The surface this antibody Fv covered was mostly helical: a helix rich in alanine and leucine, the end of a second helix with its adjoining loop, and an acidic tail. It belonged to a prolamin-like domain-containing protein from Brassiceae.

Target sequence: MERKQIKAMFFILTMIMALVCHHQSEAISFVGRLKCVLDIRSVEGCVDAIKKATKGDSRGLDKQCCDAISGLTNDCLPIIFSGGPAIGLLVKAACTHKFDDVN

Starting design: VH: QVQLVQSGAEVKKTGSSVKVSCKASGYEFDLYFMHWVRQAPGQALEWMGHFLIFFDLIKYNDKFKGRVTLTVDRSMSTAYMELSSLRSEDTAMYYCKTSFDVLEYWGQGTMVTVSS VL: DIVMTQSPDSLAVSLGERATINCKSSQSLYDKNDKIDLLTWYQQKPGQPPKLLIYWGSTRESGVPDRFSGSGSGTDFTLTISSLQAEDVAVYYCQNSGLNSQTFGQGTKVEIK

A model of the two together, with the target as the first chain:
Amino acid sequence: MERKQIKAMFFILTMIMALVCHHQSEAISFVGRLKCVLDIRSVEGCVDAIKKATKGDSRGLDKQCCDAISGLTNDCLPIIFSGGPAIGLLVKAACTHKFDDVN
Amino acid sequence: QVQLVQSGAEVKKTGSSVKVSCKASGYEFDLYFMHWVRQAPGQALEWMGHFLIFFDLIKYNDKFKGRVTLTVDRSMSTAYMELSSLRSEDTAMYYCKTSFDVLEYWGQGTMVTVSS
Amino acid sequence: DIVMTQSPDSLAVSLGERATINCKSSQSLYDKNDKIDLLTWYQQKPGQPPKLLIYWGSTRESGVPDRFSGSGSGTDFTLTISSLQAEDVAVYYCQNSGLNSQTFGQGTKVEIK
């Protein structure tokens, strides 16, 4: 077995072990993560609106996008928002501010 | 350590305006809400409005009918509340409060006394 | 606006006895998206800003003694002090902590009998 093949096998095994640990620590399935992404991607312009919102620009957050964002579970926030779950909570708050009337 | 330090007590005449400052330290100012709450002597707490600083979104309590203006200075990590057309019933302790997720911190309060 | 009504307005309780404060909102404070109640309890002593005791209806803030507990959901909420201590003499407020309308109850004064 050549040295390059041994290094490649070791790297692949290390990546597999990291993925297994990550799955266990998150307590969310691959199907669940995919659902988070698809729920957002199914709304026209919502991916772009979220990207802008993570930089402080809420102007792209329309009603349909905000309905999808408000439906996200806390497990979805770190998946959807590249700035982390704190930014996700801020974006959900912006959506509530813009479109949700007093309960 | 998070701190909210408010400007000093004010004595004002009816019909004038007051602007209270709230200087924040010890956290990421732009990522938090800034709320303003007042309390007249012996009375309940009253929410005046909030500033969602990250998005420049402001919500006011309609009770004040446009007499309240909330602003921020991000470079100085300072929030401001201005109350115009002061009346004697505006005599109260004015608090700033920051919040995010489970975190909440209050300023020490600013007493505003309004007399004719 | 959501009206927050506390009862009683004042309460005298012997040391070590239970104090119970009720709070009722004119509309449900339950947020079905996050599965939490947007209800907060504060303690306020003379000359001090309010102190956060309970958030989301029943979650105790860090450093708050175990004798304080929040219960209820929707429109009806309760703050319980299981064994009143001398330092618990204060005014207690419930709050609708919704982002678009934030209203406080009128307060409940708790005293030692």

All structures and binding effects described here were computed, and only experiments could confirm them. Binder residues carry H: for the heavy chain or L: for the light chain, and target residues have no prefix. Numbering is sequential along each chain. Each step was built on and compared with the reference, the best design up to that point.

In the first step, H:F54I was predicted to weaken binding. In the starting design, this CDR-H2 phenylalanine lay against T54, K55 and G56 on one side and I87 and L90 on the other. The variant could not be placed reliably on the target, suggesting that a shorter, branched side chain was a poor bridge between the two segments.

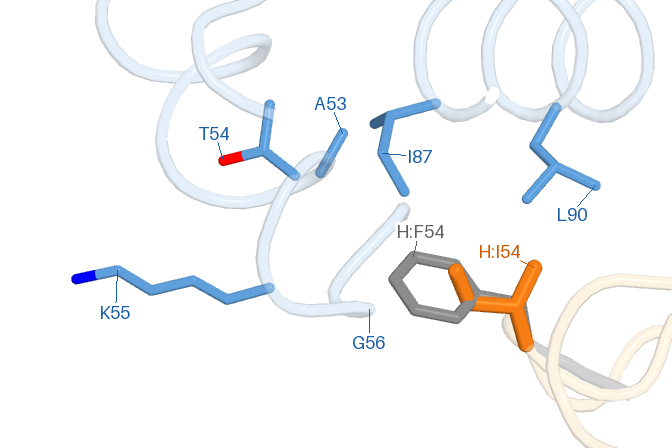
H:F54I laid onto the reference pose, with the old side chain gray, the new one orange and target residues A53, T54, K55, G56, I87 and L90 blue. The close-ups each come from a single predicted structure, whose polar contacts are dashed; the text counts only contacts that most of the models share.

The binder with H:F54L was expected to bind less tightly than the reference. Leucine kept the site hydrophobic and branched farther from the backbone than isoleucine, yet its binding geometry was also uncertain. The broad ring, beyond mere oiliness, seemed to matter between G56 and L90.

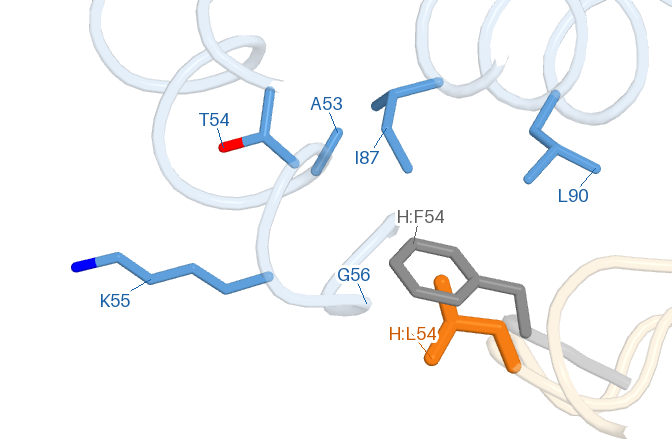
H:F54L overlaid on the reference pose, with target residues A53 to G56, I87 and L90.

With H:K59R, predicted affinity fell. The CDR-H2 lysine had rested against H97, and no dependable model of the arginine complex emerged. Since both residues are positive, the bulkier, flat tip of arginine was a likelier cause than charge.

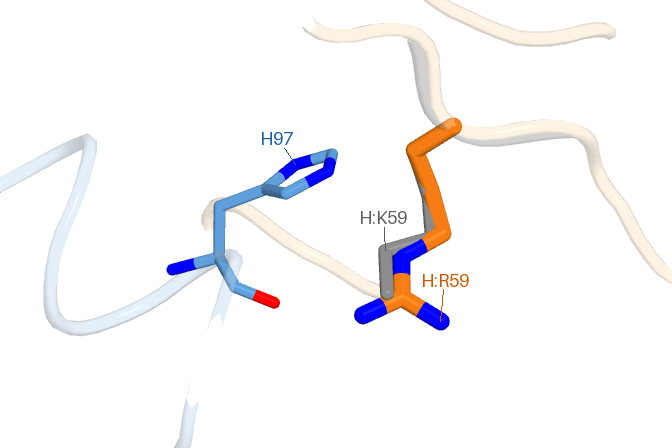
H:K59R superimposed on the reference pose beside target residue H97.

The next step, H:F100W, was a computed setback. This CDR-H3 phenylalanine had covered A86 and L90. The larger indole may have fitted that patch poorly, although the variant's placement was too uncertain to show a clash.

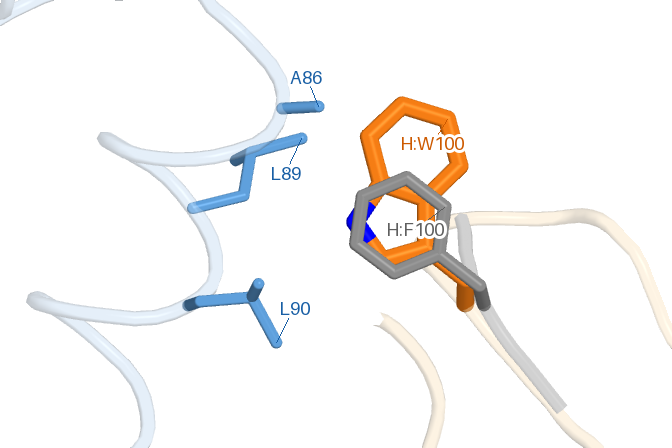
H:F100W with target residues A86, L89 and L90.

When H:I58H/L:S101V was introduced into the reference, modelled binding declined. H:I58 had only grazed H97, as L:S101 had V102, and the variant had no well-defined position on the target. Such faint contacts did not explain the loss, and neither mutation could be singled out.

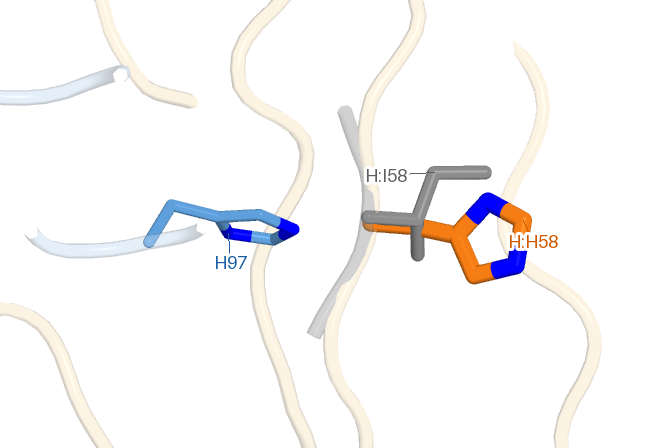
H:I58H near target residue H97, with the variant laid onto the reference pose.

Variant L:S101T behaved as a weaker binder in the prediction. Threonine kept the serine hydroxyl at this position near V102 and added a methyl group, but the complex became uncertain. Like the valine tried before, it branches next to the backbone, which this part of CDR-L3 may have tolerated badly.

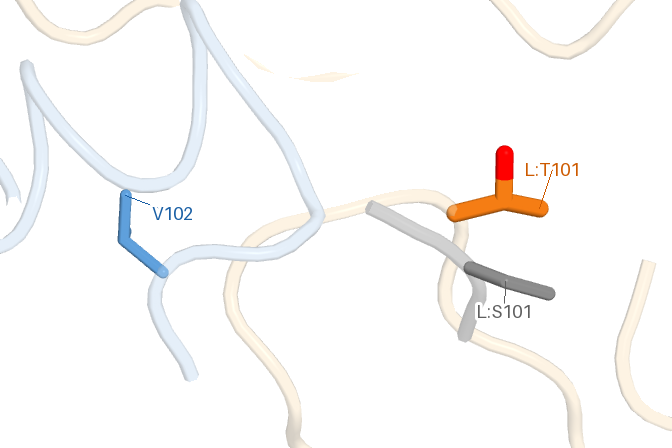
Close-up of L:S101T and target residue V102.

When L:N33T was applied, the hold on the target was predicted to weaken. The CDR-L1 asparagine had leaned on S70. Threonine is also polar but has less reach and no amide, so it may have lost that contact; its model was too unreliable to tell.

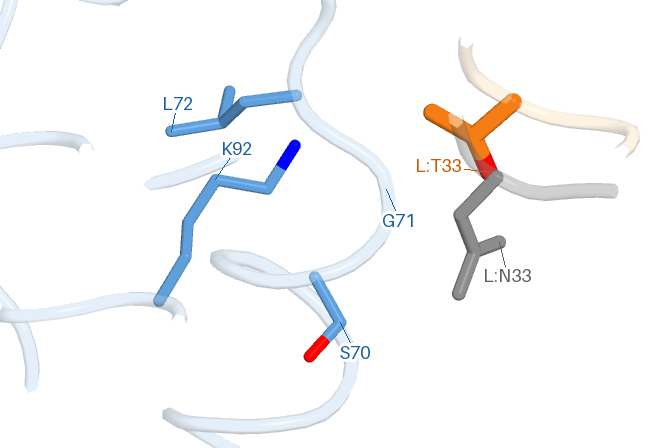
L:N33T with target residues S70, G71, L72 and K92.

The binder with H:L57T was expected to bind more weakly than the reference. The CDR-H2 leucine had lain across A94 and H97, while the variant found no convincing placement. A smaller, more polar side chain probably covered the alanine methyl and histidine ring less well.

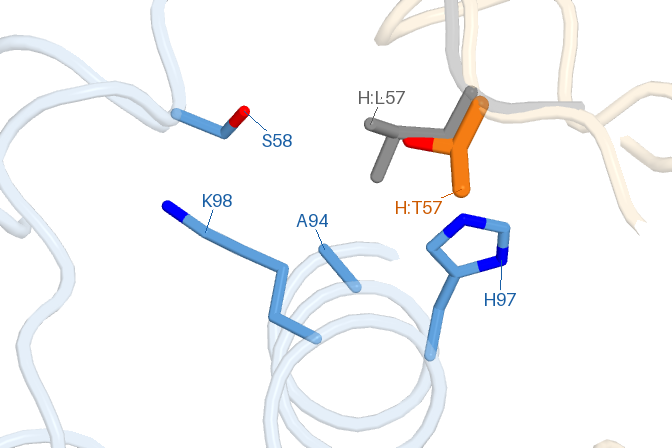
H:L57T overlaid on the reference pose, with target residues S58, A94, H97 and K98.

With L:Q27L/L:L38F, computed affinity dropped. These CDR-L1 residues had merely brushed the tail, at V102 and N103 respectively. Adding hydrophobic surface at the rim gave no trustworthy complex, and the contacts revealed neither why nor which mutation was responsible.

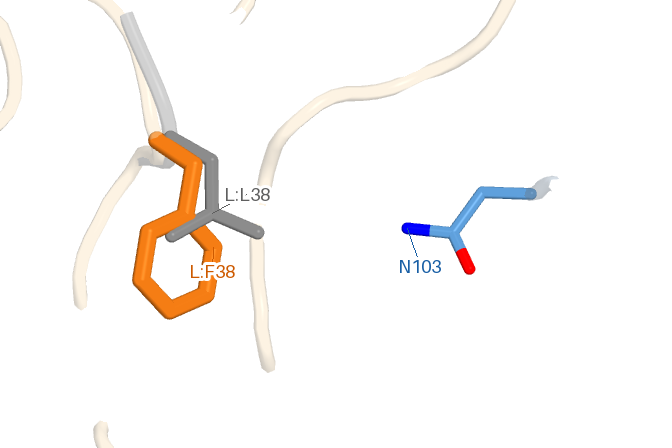
L:L38F near target residue N103, with the variant superimposed on the reference pose.

H:L52I was a large predicted improvement and became the reference. The CDR-H2 leucine had touched A93 and A94, whereas isoleucine lay against H97. Elsewhere, H:F33 gained contact with L90, H:L57 with K98 and L:L99 with H97, while H:L31 eased away from L90. Leucine and isoleucine are isomers, so the benefit presumably came from shape: moving one branch seemed to let both chains settle around the end of the helix.

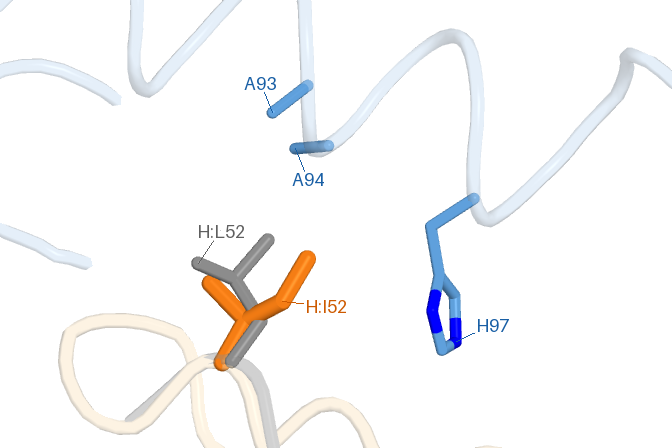
H:L52I with target residues A93, A94 and H97, the previous binder laid onto the new pose.

When H:H50T/L:E61Y was introduced into this new reference, modelled binding declined sharply. H:H50 in CDR-H2 had both pressed against H97 and hydrogen-bonded to it, while L:E61 in CDR-L2 had scarcely reached K4. The variant could not be positioned with confidence. Losing the histidine pairing was the more plausible cause, but the mutations were not tested separately.

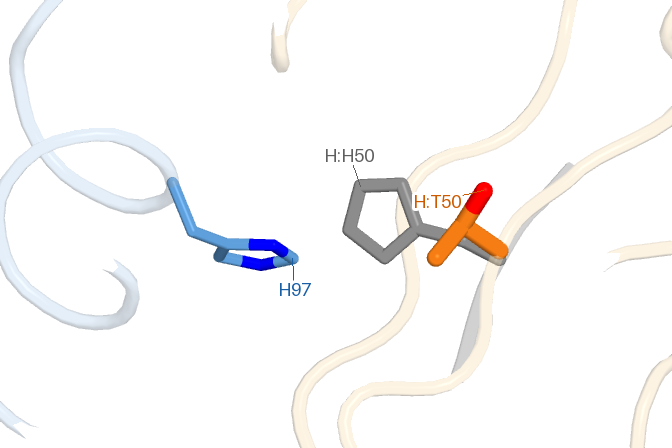
H:H50T beside target residue H97, with the variant laid onto the reference pose.

Variant L:G98R behaved as an improved binder in the prediction and was carried forward. The CDR-L3 glycine had only skimmed N103. Arginine formed a salt bridge with D100, and L:S101 came into fuller contact with V102. A long, positive side chain where there had been none probably helped secure the acidic tail.

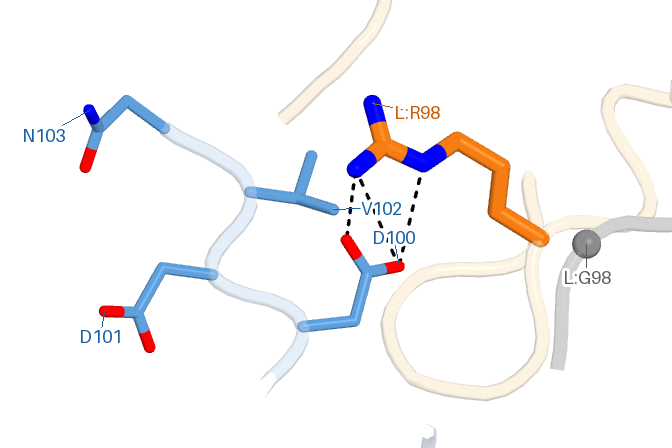
L:G98R with target residues D100, D101, V102 and N103.

When H:F54I was applied again, now on the updated reference, binding was predicted to weaken. Where phenylalanine had sat snugly against T54, G56, I87 and L90, isoleucine made only glancing contact with G56, I87 and L90. This supported the earlier inference that the site needed the span of the ring.

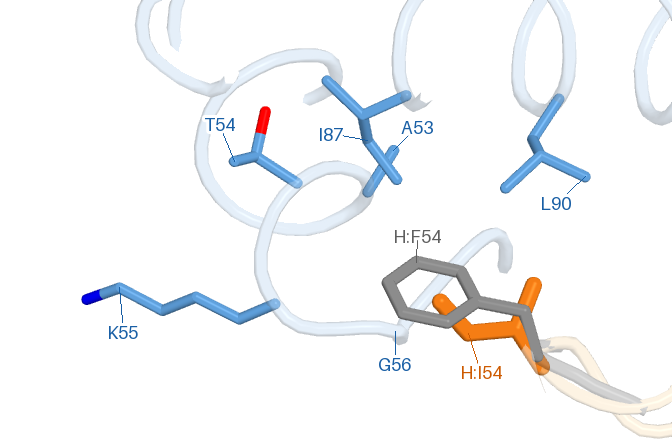
Close-up of H:F54I with target residues A53 to G56, I87 and L90.

The binder with L:L99T was expected to bind far less tightly than the reference. This CDR-L3 leucine had covered T96 and H97, and no reliable arrangement was found with threonine. As at H:L57, shortening a leucine and adding a hydroxyl probably removed useful nonpolar cover beside H97.

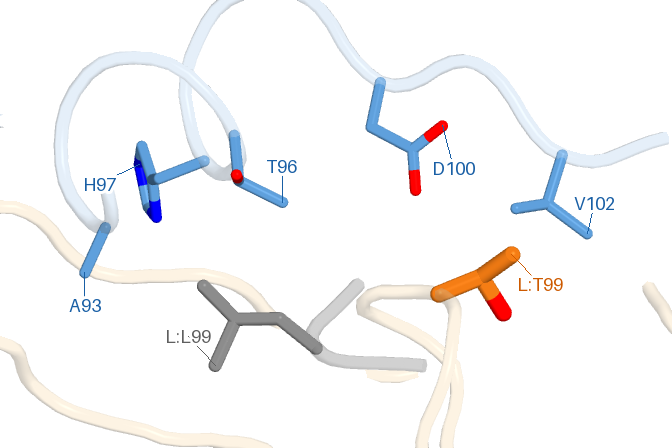
L:L99T overlaid on the reference pose, with target residues A93, T96, H97, D100 and V102.

With H:L57H, predicted affinity fell steeply. Histidine kept the contacts with A94, H97 and K98 and even added a hydrogen bond to S58, but H:K59 lost its hydrogen bond to the backbone of H97. That loss, perhaps with the cost of burying a polar ring, may have outweighed the new bond. A mutation has to be judged by its effect on its neighbours too.

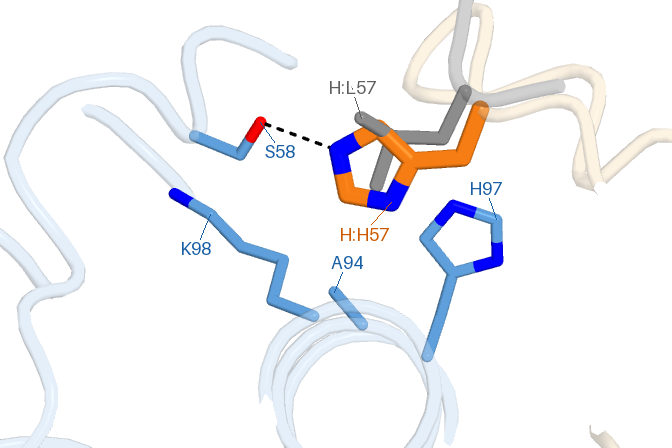
H:L57H with target residues S58, A94, H97 and K98.

H:L31D/H:F33I was a computed improvement and became the reference. In CDR-H1, H:D31 only grazed L90, as the leucine had. H:F33 had contacted L90 and A93, whereas H:I33 hardly reached A93, yet H:I52 and L:L99 both gained contact with that alanine. Removing the ring may have let them close in, or aspartate may have suited a peripheral site better than leucine. The gain could be assigned only to the pair.

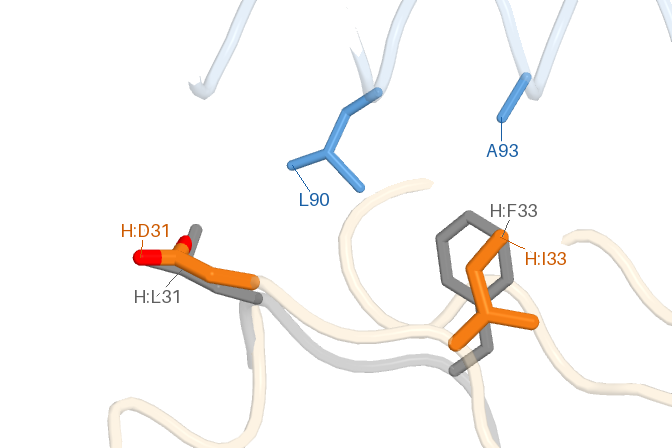
Close-up of H:L31D/H:F33I with target residues L90 and A93.

When H:E28N was introduced into the reference, modelled binding held about steady, and the mutation was not kept. Neither glutamate nor asparagine made lasting contact with the target from this CDR-H1 position, which probably explained why removing the charge mattered little.

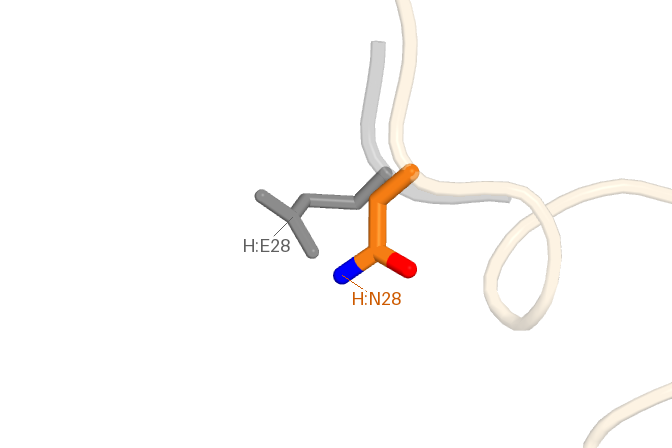
H:E28N, with no target residue close enough to be drawn.

The best design therefore carried H:L31D/H:F33I/H:L52I/L:G98R. It was predicted to bind far better than the starting design, and its interface was modelled with confidence.

Final design: VH: QVQLVQSGAEVKKTGSSVKVSCKASGYEFDDYIMHWVRQAPGQALEWMGHFIIFFDLIKYNDKFKGRVTLTVDRSMSTAYMELSSLRSEDTAMYYCKTSFDVLEYWGQGTMVTVSS VL: DIVMTQSPDSLAVSLGERATINCKSSQSLYDKNDKIDLLTWYQQKPGQPPKLLIYWGSTRESGVPDRFSGSGSGTDFTLTISSLQAEDVAVYYCQNSRLNSQTFGQGTKVEIK

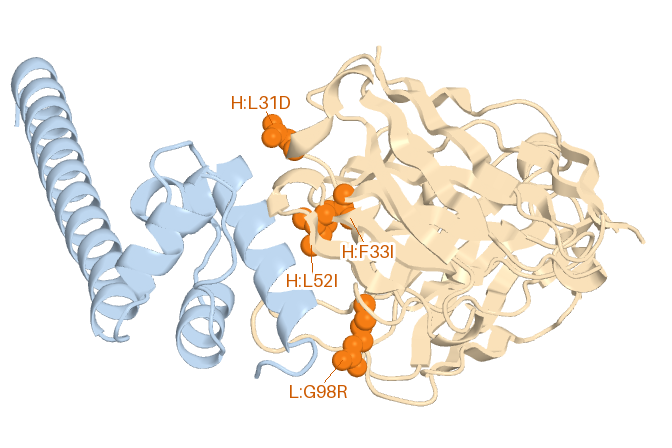
The whole final complex, with the target pale blue, the binder pale orange and the side chains that differ from the start as orange spheres.

Overall, the predictions favored a binder that covered the helix from A86 to K98 with closely fitted, mostly hydrophobic side chains. Phenylalanines carried one part: H:F54 and H:F55 bridged from the segment around G56 to the helix around L90, and H:F100 met A86 and L89. The other part centred on H97, surrounded by aliphatic H:I52, H:L57 and L:L99 and hydrogen-bonded by H:H50, with H:K59 and L:N100 bonding to its backbone. Complementary charges completed the interface, L:D34 facing K92 and L:R98 facing D100, while the asparagine L:N33 met S70. In CDR-H1, H:D31 and H:I33 were favored together.

The predictions disfavored replacing the ring at H:F54 with an aliphatic chain, enlarging H:F100 to tryptophan, and putting polar residues in place of the leucines beside H97. Variants with added hydrophobic bulk at the rim also fared worse. Even conservative exchanges needed individual testing, since H:K59R lowered predicted affinity while H:L52I raised it greatly.